The target is the UPF0251 protein Teth514_1147 from Thermoanaerobacter sp.

Target sequence: MPRPPKCRWVRSEPNVTHFKPVGVPMSMLDEVILTVEELEAIRLKDLEGLEQEECADMMKVSRPTFFRIINSARQKVADALVNGKAIRVEGGNYRVYEEEQRGHRGMRHRHGH

Starting minibinder: HNENLSPGELEARAREEEEDRAWFNTMARLFAFAARNGYRFSEEMQSFMRRSARRMQQMGMDEAARLVLDALYQ

Co-folded model of the target and the binder:
Amino acid sequence: MPRPPKCRWVRSEPNVTHFKPVGVPMSMLDEVILTVEELEAIRLKDLEGLEQEECADMMKVSRPTFFRIINSARQKVADALVNGKAIRVEGGNYRVYEEEQRGHRGMRHRHGH
Amino acid sequence: HNENLSPGELEARAREEEEDRAWFNTMARLFAFAARNGYRFSEEMQSFMRRSARRMQQMGMDEAARLVLDALYQ
Repeated sequence: MPRPPKCRWVRSEPNVTHFKPVGVPMSMLDEVILTVEELEAIRLKDLEGLEQEECADMMKVSRPTFFRIINSARQKVADALVNGKAIRVEGGNYRVYEEEQRGHRGMRHRHGH
Repeated sequence: HNENLSPGELEARAREEEEDRAWFNTMARLFAFAARNGYRFSEEMQSFMRRSARRMQQMGMDEAARLVLDALYQ
């Protein structure tokens, strides 16, 4: 089997996958796709207030890679607000810290008790 | 000051902070613009806006935070 692509580490799976204007049917909205790592970059940089180097370290990427991710994310948010688009959080190439820290058995957290 | 940062490191840190402040000012104006043009924010977006305003207050950007909060409660 081929090796998985390079991953960016994120804290958790997003709980919210859709941000849209209220009162406008989804069928009438253009969408902007924000990847899971782009959402994580916004969280670390813009909400937690970490510096770029710290954000990159947490996501296990280079600083230039983090800079590209956060700029793409910010541009997508701006596009959605200016142009009245929905934001869908979907996809990306990421691994989740919570899954890694728990240790895993074969069938995703199968209970032996 | 007592930090052991080189002049180049201080300059780089200052540029990053300037860029972040510029983004927060832009974001605040975008939220205000969207609200004035009838964008009705979902509950999820409102949560993001409140967290962003709190971050802006922590950075001393009270006017930007006020713009975001006004957009929430118009």

Every structure and every change in binding here is a computed prediction, not a measurement.

## Step 1: R51G

In the binder's second helix, R51 rests against the target's L47. True or false: R51G strengthens predicted binding.

False; it is essentially unchanged, and the starting design remains the current lead. Glycine hardly reaches L47, and other contacts rearrange, with binder R40 losing its backbone hydrogen bond to target V22. The long side chain at 51 seems dispensable.

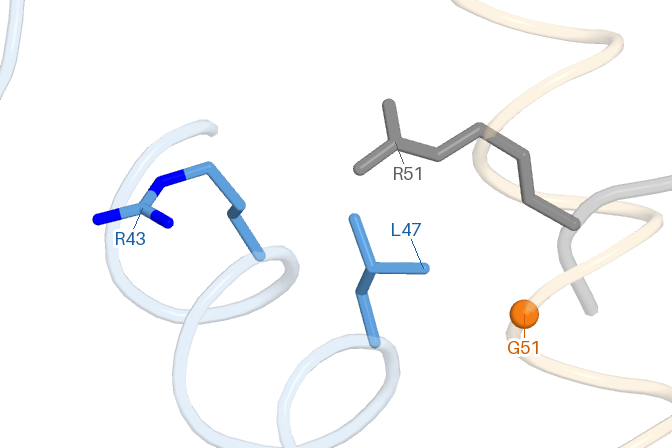
R51G beside target R43 and L47, with the old side chain in gray, the new one in orange and target residues in blue. Dashes in these pictures mark polar contacts in a single prediction; the description keeps to bonds found in a majority of the models.

## Step 2: W23E+M45F+R55H

Binder W23 hydrogen-bonds to target D46 and lies against R74 and V77, while binder M45 and R55 touch target F19 and G49, respectively. Is the W23E+M45F+R55H variant going to bind worse?

Yes, far worse in the prediction, and it is dropped. The binder can no longer be placed with confidence. Swapping a large ring for a negative charge near D46 is a plausible cause, but the three mutations cannot be judged separately.

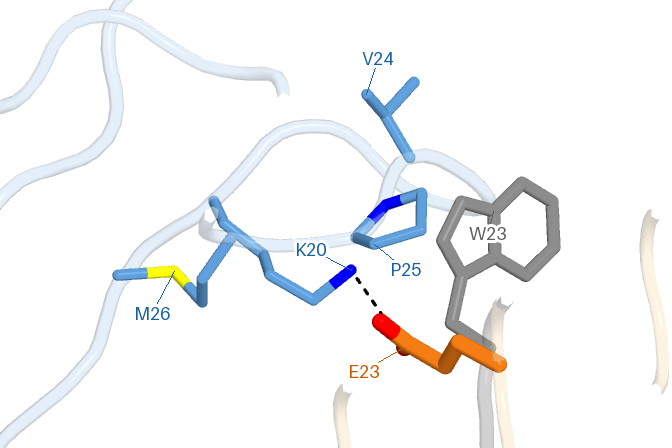
W23E, with the old binder laid onto the new pose and target K20, V24, P25 and M26 drawn.

## Step 3: E17R+F31I+S42D

In the binder's first helix, E17 has no steady partner and F31 touches target L81. Its loop residue S42 grazes target F19, K20 and V22. Say whether E17R+F31I+S42D raises predicted binding.

It does, and this becomes the current lead. R17 forms a salt bridge with target E51, I31 stays against L81, and D42 meets F19 and hydrogen-bonds to the backbone of K20. Either new polar contact could help, though no single mutation can take the credit.

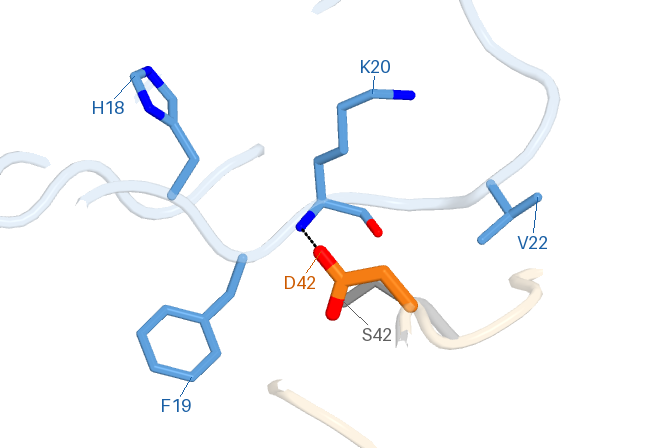
S42D with target H18, F19, K20 and V22.

## Step 4: L30I

Binder L30, in the first helix, sits on a hydrophobic patch formed by target A78, L81 and V82. True or false: L30I tightens binding.

False; predicted binding stays about level, so leucine is kept. Isoleucine covers the same patch, while contacts elsewhere come and go. Two nonpolar side chains of equal size appear interchangeable here.

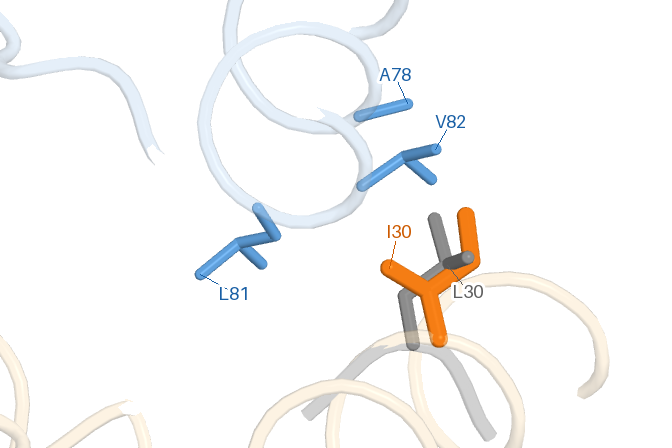
L30I facing target A78, L81 and V82.

## Step 5: R40I

R40, in the binder's loop, makes a backbone-to-backbone hydrogen bond with target V22. Will the R40I variant bind worse?

Yes, it is predicted to bind far worse, with no dependable pose, and R40 stays. The contact alone does not explain this, since isoleucine has the same backbone groups. Perhaps its branched, nonpolar side chain favors a different loop shape.

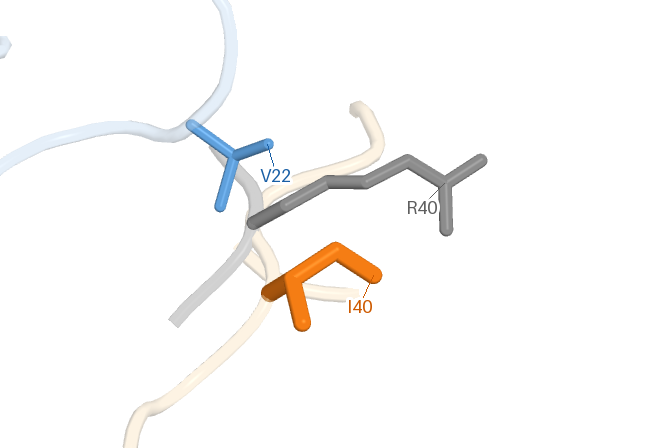
R40I next to target V22.

## Step 6: F48M

F48, in the binder's second helix, leans on target L47. Does F48M raise binding?

It doesn't; computed binding is flat, and the current lead stands. Methionine touches target F19 instead, and binder Y39 gains a hydrogen bond to the backbone of target K85. A flexible hydrophobic side chain can apparently trade one neighbor for another at little cost.

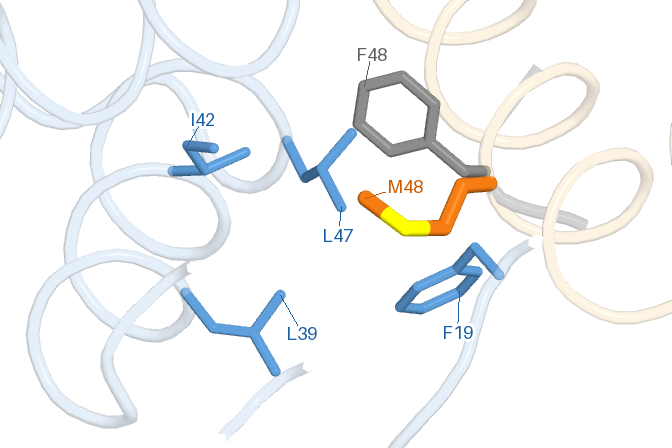
F48M among target F19, L39, I42 and L47.

## Step 7: F24Y

In the first helix, binder F24 lies against target D46. True or false: F24Y, which adds a hydroxyl to the ring, strengthens binding.

False; predicted binding gets much weaker, and F24 is retained. There is no trustworthy pose from which to read new contacts. The hydroxyl may lack room, or may be buried without a well-placed hydrogen-bond partner.

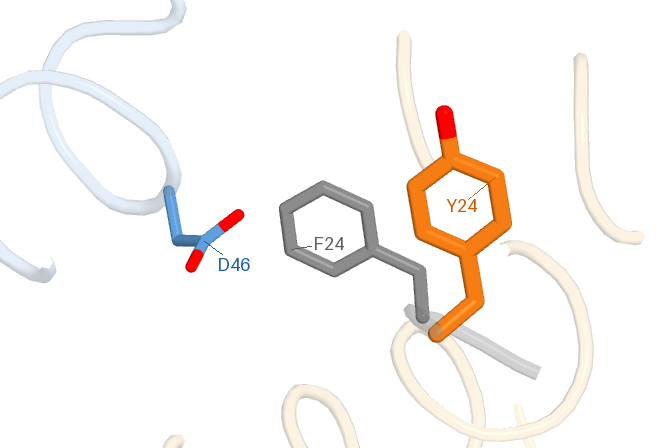
F24Y beside target D46.

## Step 8: R51V

Back at position 51, the binder's arginine still touches target L47. Is the R51V variant expected to bind worse?

Yes, worse, so it is set aside. Valine keeps the L47 contact, but binder E16 loses its packing against target K45 and E51, and the loop forms new hydrogen bonds. Since glycine is tolerated here, losing arginine is probably not the cause. Valine, which branches close to the backbone, may shift how the binder sits.

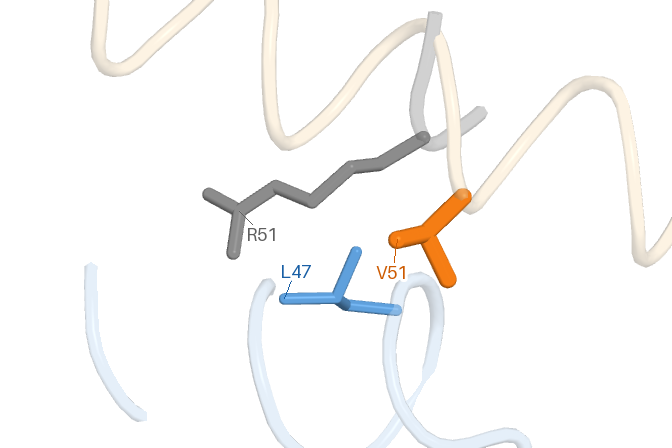
R51V beside target L47.

## Step 9: R13S

Binder R13, in the first helix, forms a salt bridge with target E51. Say whether R13S improves binding.

It doesn't; it sharply lowers predicted binding and is discarded. The binder's placement becomes uncertain. Serine is short and uncharged, so the result suggests that this salt bridge matters even with binder R17 nearby.

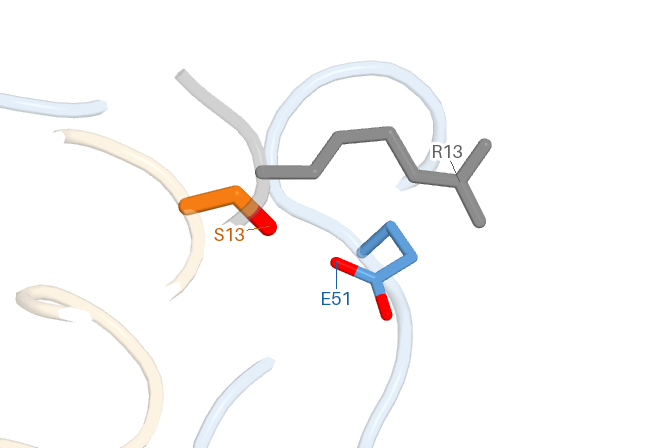
R13S opposite target E51.

## Step 10: E44P

E44 sits near the beginning of the binder's second helix, against target V16 and F19. True or false: E44P strengthens binding.

True, predicted binding improves, and P44 joins the current lead. Proline touches the same two residues. It disrupts the middle of a helix but often fits the first turn, where it may steady the backbone while offering V16 and F19 a nonpolar ring in place of a charge.

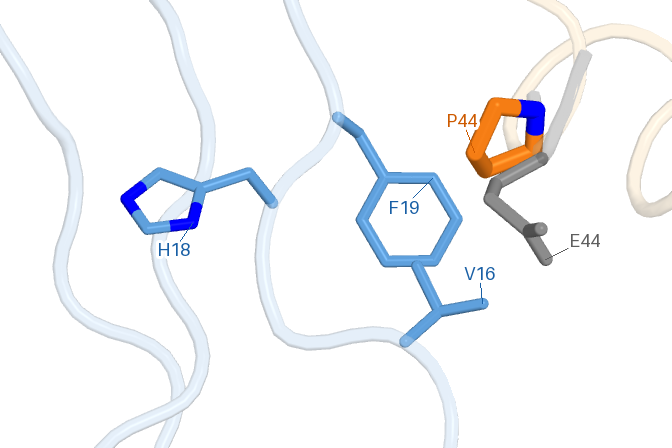
E44P with target V16, H18 and F19.

## Step 11: R51G in a new background

With R17, I31, D42 and P44 in place, binder R51 continues to rest on target L47. Is the R51G variant going to bind worse?

No, about equally by prediction, and arginine stays. Glycine again only brushes L47, while binder R55 picks up a contact there. That neighbor may cover for the missing side chain.

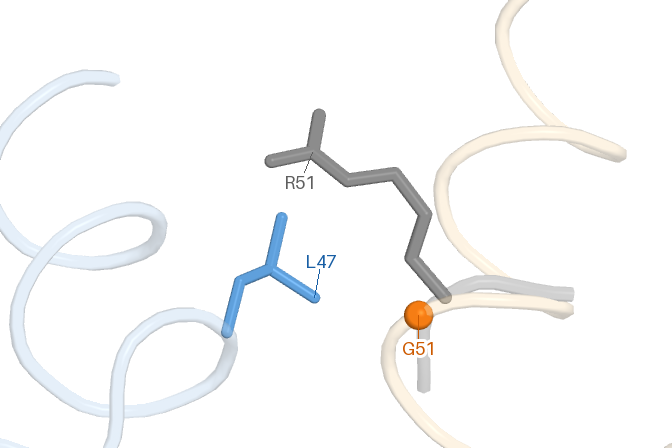
R51G near target L47.

## Step 12: P44D

Binder P44 lies on target V16 and F19. Say whether P44D raises modelled binding.

It doesn't; it lowers it, and proline is kept. Aspartate reaches both residues, but binder D42 no longer packs against target F19 and K20, and R55 leaves target G49. Proline may therefore help by holding the adjoining loop in position.

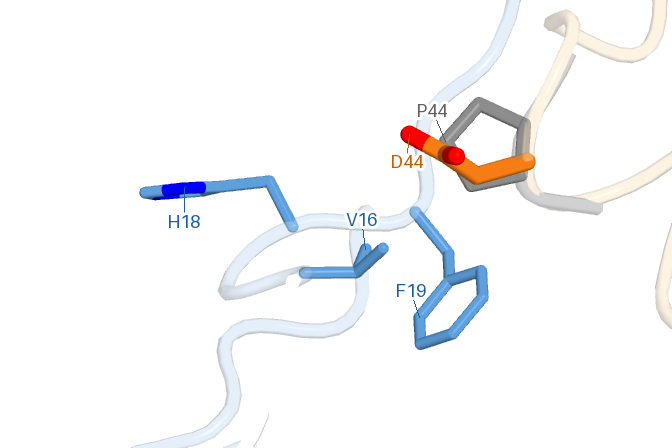
P44D with target V16, H18 and F19.

## Step 13: E16S+Y39D+D42T

Binder E16 forms a salt bridge with target K45, touches E51 and hydrogen-bonds to the backbone of Q52. In the binder's loop, Y39 lies on target K20, P21 and G84, and D42 engages target F19 and K20. True or false: E16S+Y39D+D42T strengthens binding.

False; predicted binding falls steeply, and the current lead is unchanged. No reliable arrangement of the complex emerges. Three sets of contacts are disturbed together, so the loss cannot be assigned to any one.

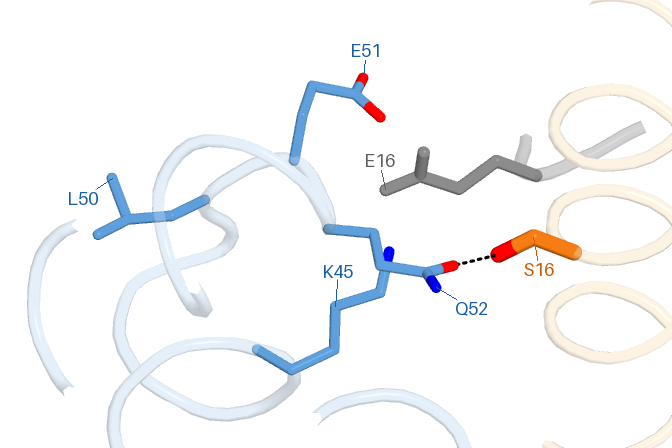
E16S among target K45, L50, E51 and Q52.

## Step 14: E16H

Now binder E16, the partner of target K45, E51 and Q52, changes alone. Will the E16H variant bind worse?

Yes, far worse as computed, with the pose again in doubt, so E16 remains. Histidine carries no negative charge to pair with K45. Glutamate probably suits this site because it can serve both that lysine and the Q52 backbone.

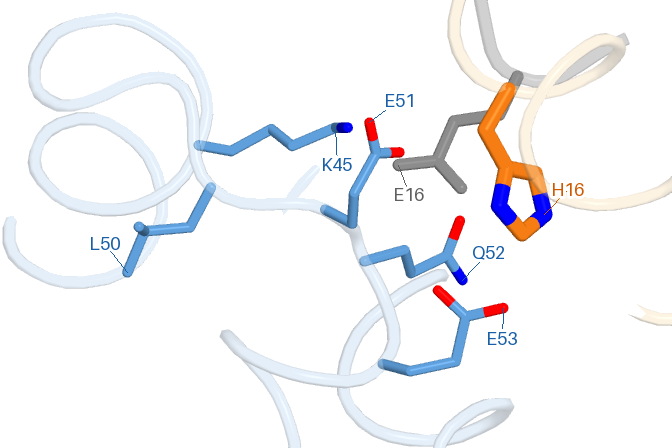
E16H among target K45, L50, E51, Q52 and E53.

## Step 15: L30A

Binder L30 still spans target A78, L81 and V82. Does L30A raise predicted binding?

It does, slightly, and A30 is carried forward. Of the three, alanine touches only L81, so added contact at this position cannot explain the gain. With leucine and isoleucine about equal, a smaller side chain may let the helix settle more comfortably.

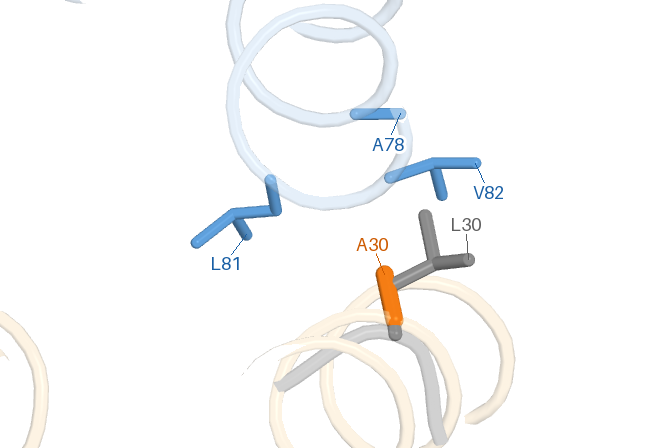
L30A facing target A78, L81 and V82.

## Step 16: Y39T

The ring of binder Y39 lies across the target's loop residues K20, P21 and G84. True or false: Y39T strengthens binding.

False; predicted binding hardly moves, and tyrosine stays. Threonine holds on to P21 alone, which suggests that the ring's wider reach adds little.

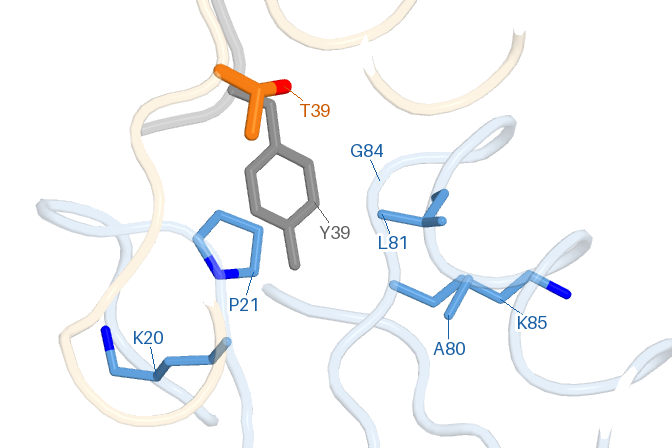
Y39T with target K20, P21, A80, L81, G84 and K85.

## Step 17: P44V

Return to binder P44, on target V16 and F19. Is the P44V variant going to bind worse?

Yes, it is predicted to be far worse, and proline remains. Valine touches both residues, yet binder D42 loses its packing on target F19 and K20, as it does with aspartate at 44. Being nonpolar is evidently not enough, which points to proline's backbone constraint. The contacts do not show why valine costs more than aspartate.

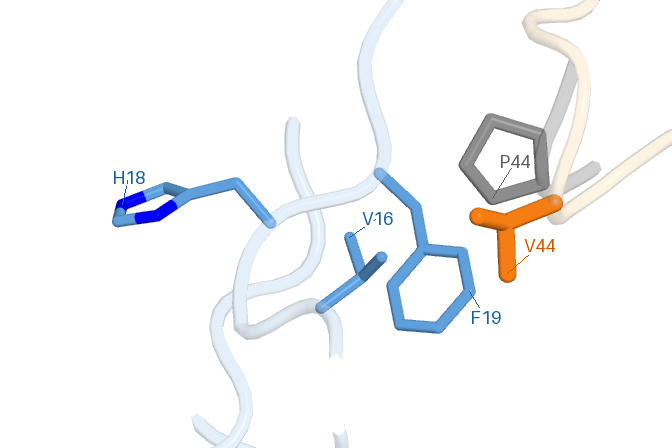
P44V with target V16, H18 and F19.

## Step 18: M27L

M27, in the binder's first helix, makes no lasting contact with the target. Say whether M27L raises predicted binding.

It does, and the variant becomes the current lead. Leucine only skims target V77 and L81, but binder F48 now reaches V77. The benefit may be indirect, with the less flexible leucine organizing the hydrophobic side chains around it.

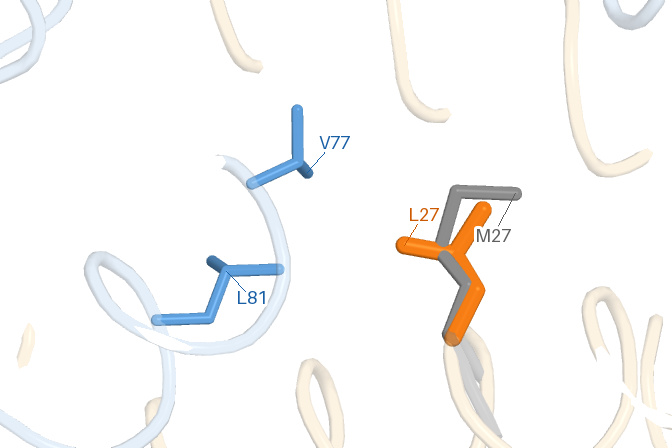
M27L near target V77 and L81.

## What this target wants

The best design in the series carries E17R+M27L+L30A+F31I+S42D+E44P and is predicted to bind far better than the start, with a confidently modelled interface.

Final sequence: HNENLSPGELEARAREREEDRAWFNTLARAIAFAARNGYRFDEPMQSFMRRSARRMQQMGMDEAARLVLDALYQ

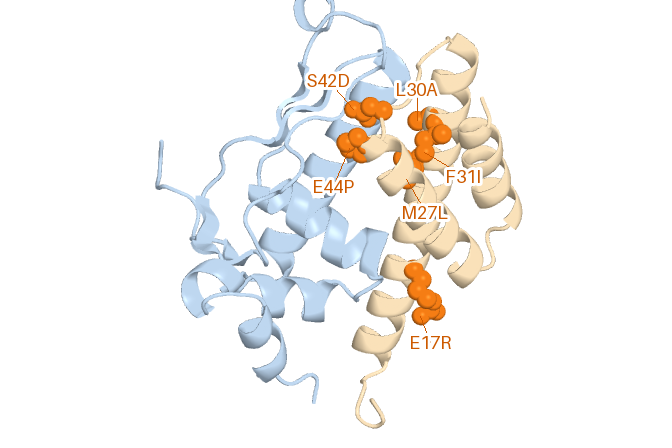
The whole final complex, with the target in pale blue, the binder in pale orange and side chains that differ from the start as orange spheres.

The predictions favor a first helix that matches the target's charges: arginine at 13 for target E51 and E53, and glutamate at 16 for target K45 and the Q52 backbone. Binder D20 bridges to target K45 and R74, though it is never varied. Next come two aromatic residues. W23, changed only alongside other mutations, hydrogen-bonds to target D46 and covers R74, V77 and A78, while F24 lies against D46. Toward target L81, the favored binder residues are nonpolar and modest in size: L27, A30 and I31.

In the binder's loop, the predictions favor hydrogen bonds to the target's backbone, from the backbone of R40 to V22 and from D42 to K20, followed by proline at 44 against target V16 and F19. Binder M45 and F48 continue the hydrophobic face. There is some latitude, since threonine at 39, methionine at 48 and glycine at 51 each leave predicted binding about the same.

The predictions argue against removing the charge at 13 or 16, adding a hydroxyl at 24, placing isoleucine at 40 or valine at 51, and giving up proline at 44. Valine at 44 or 51 keeps the local contacts and still lowers predicted binding, so a side chain is best judged by its effect on the rest of the interface as well as by what it touches.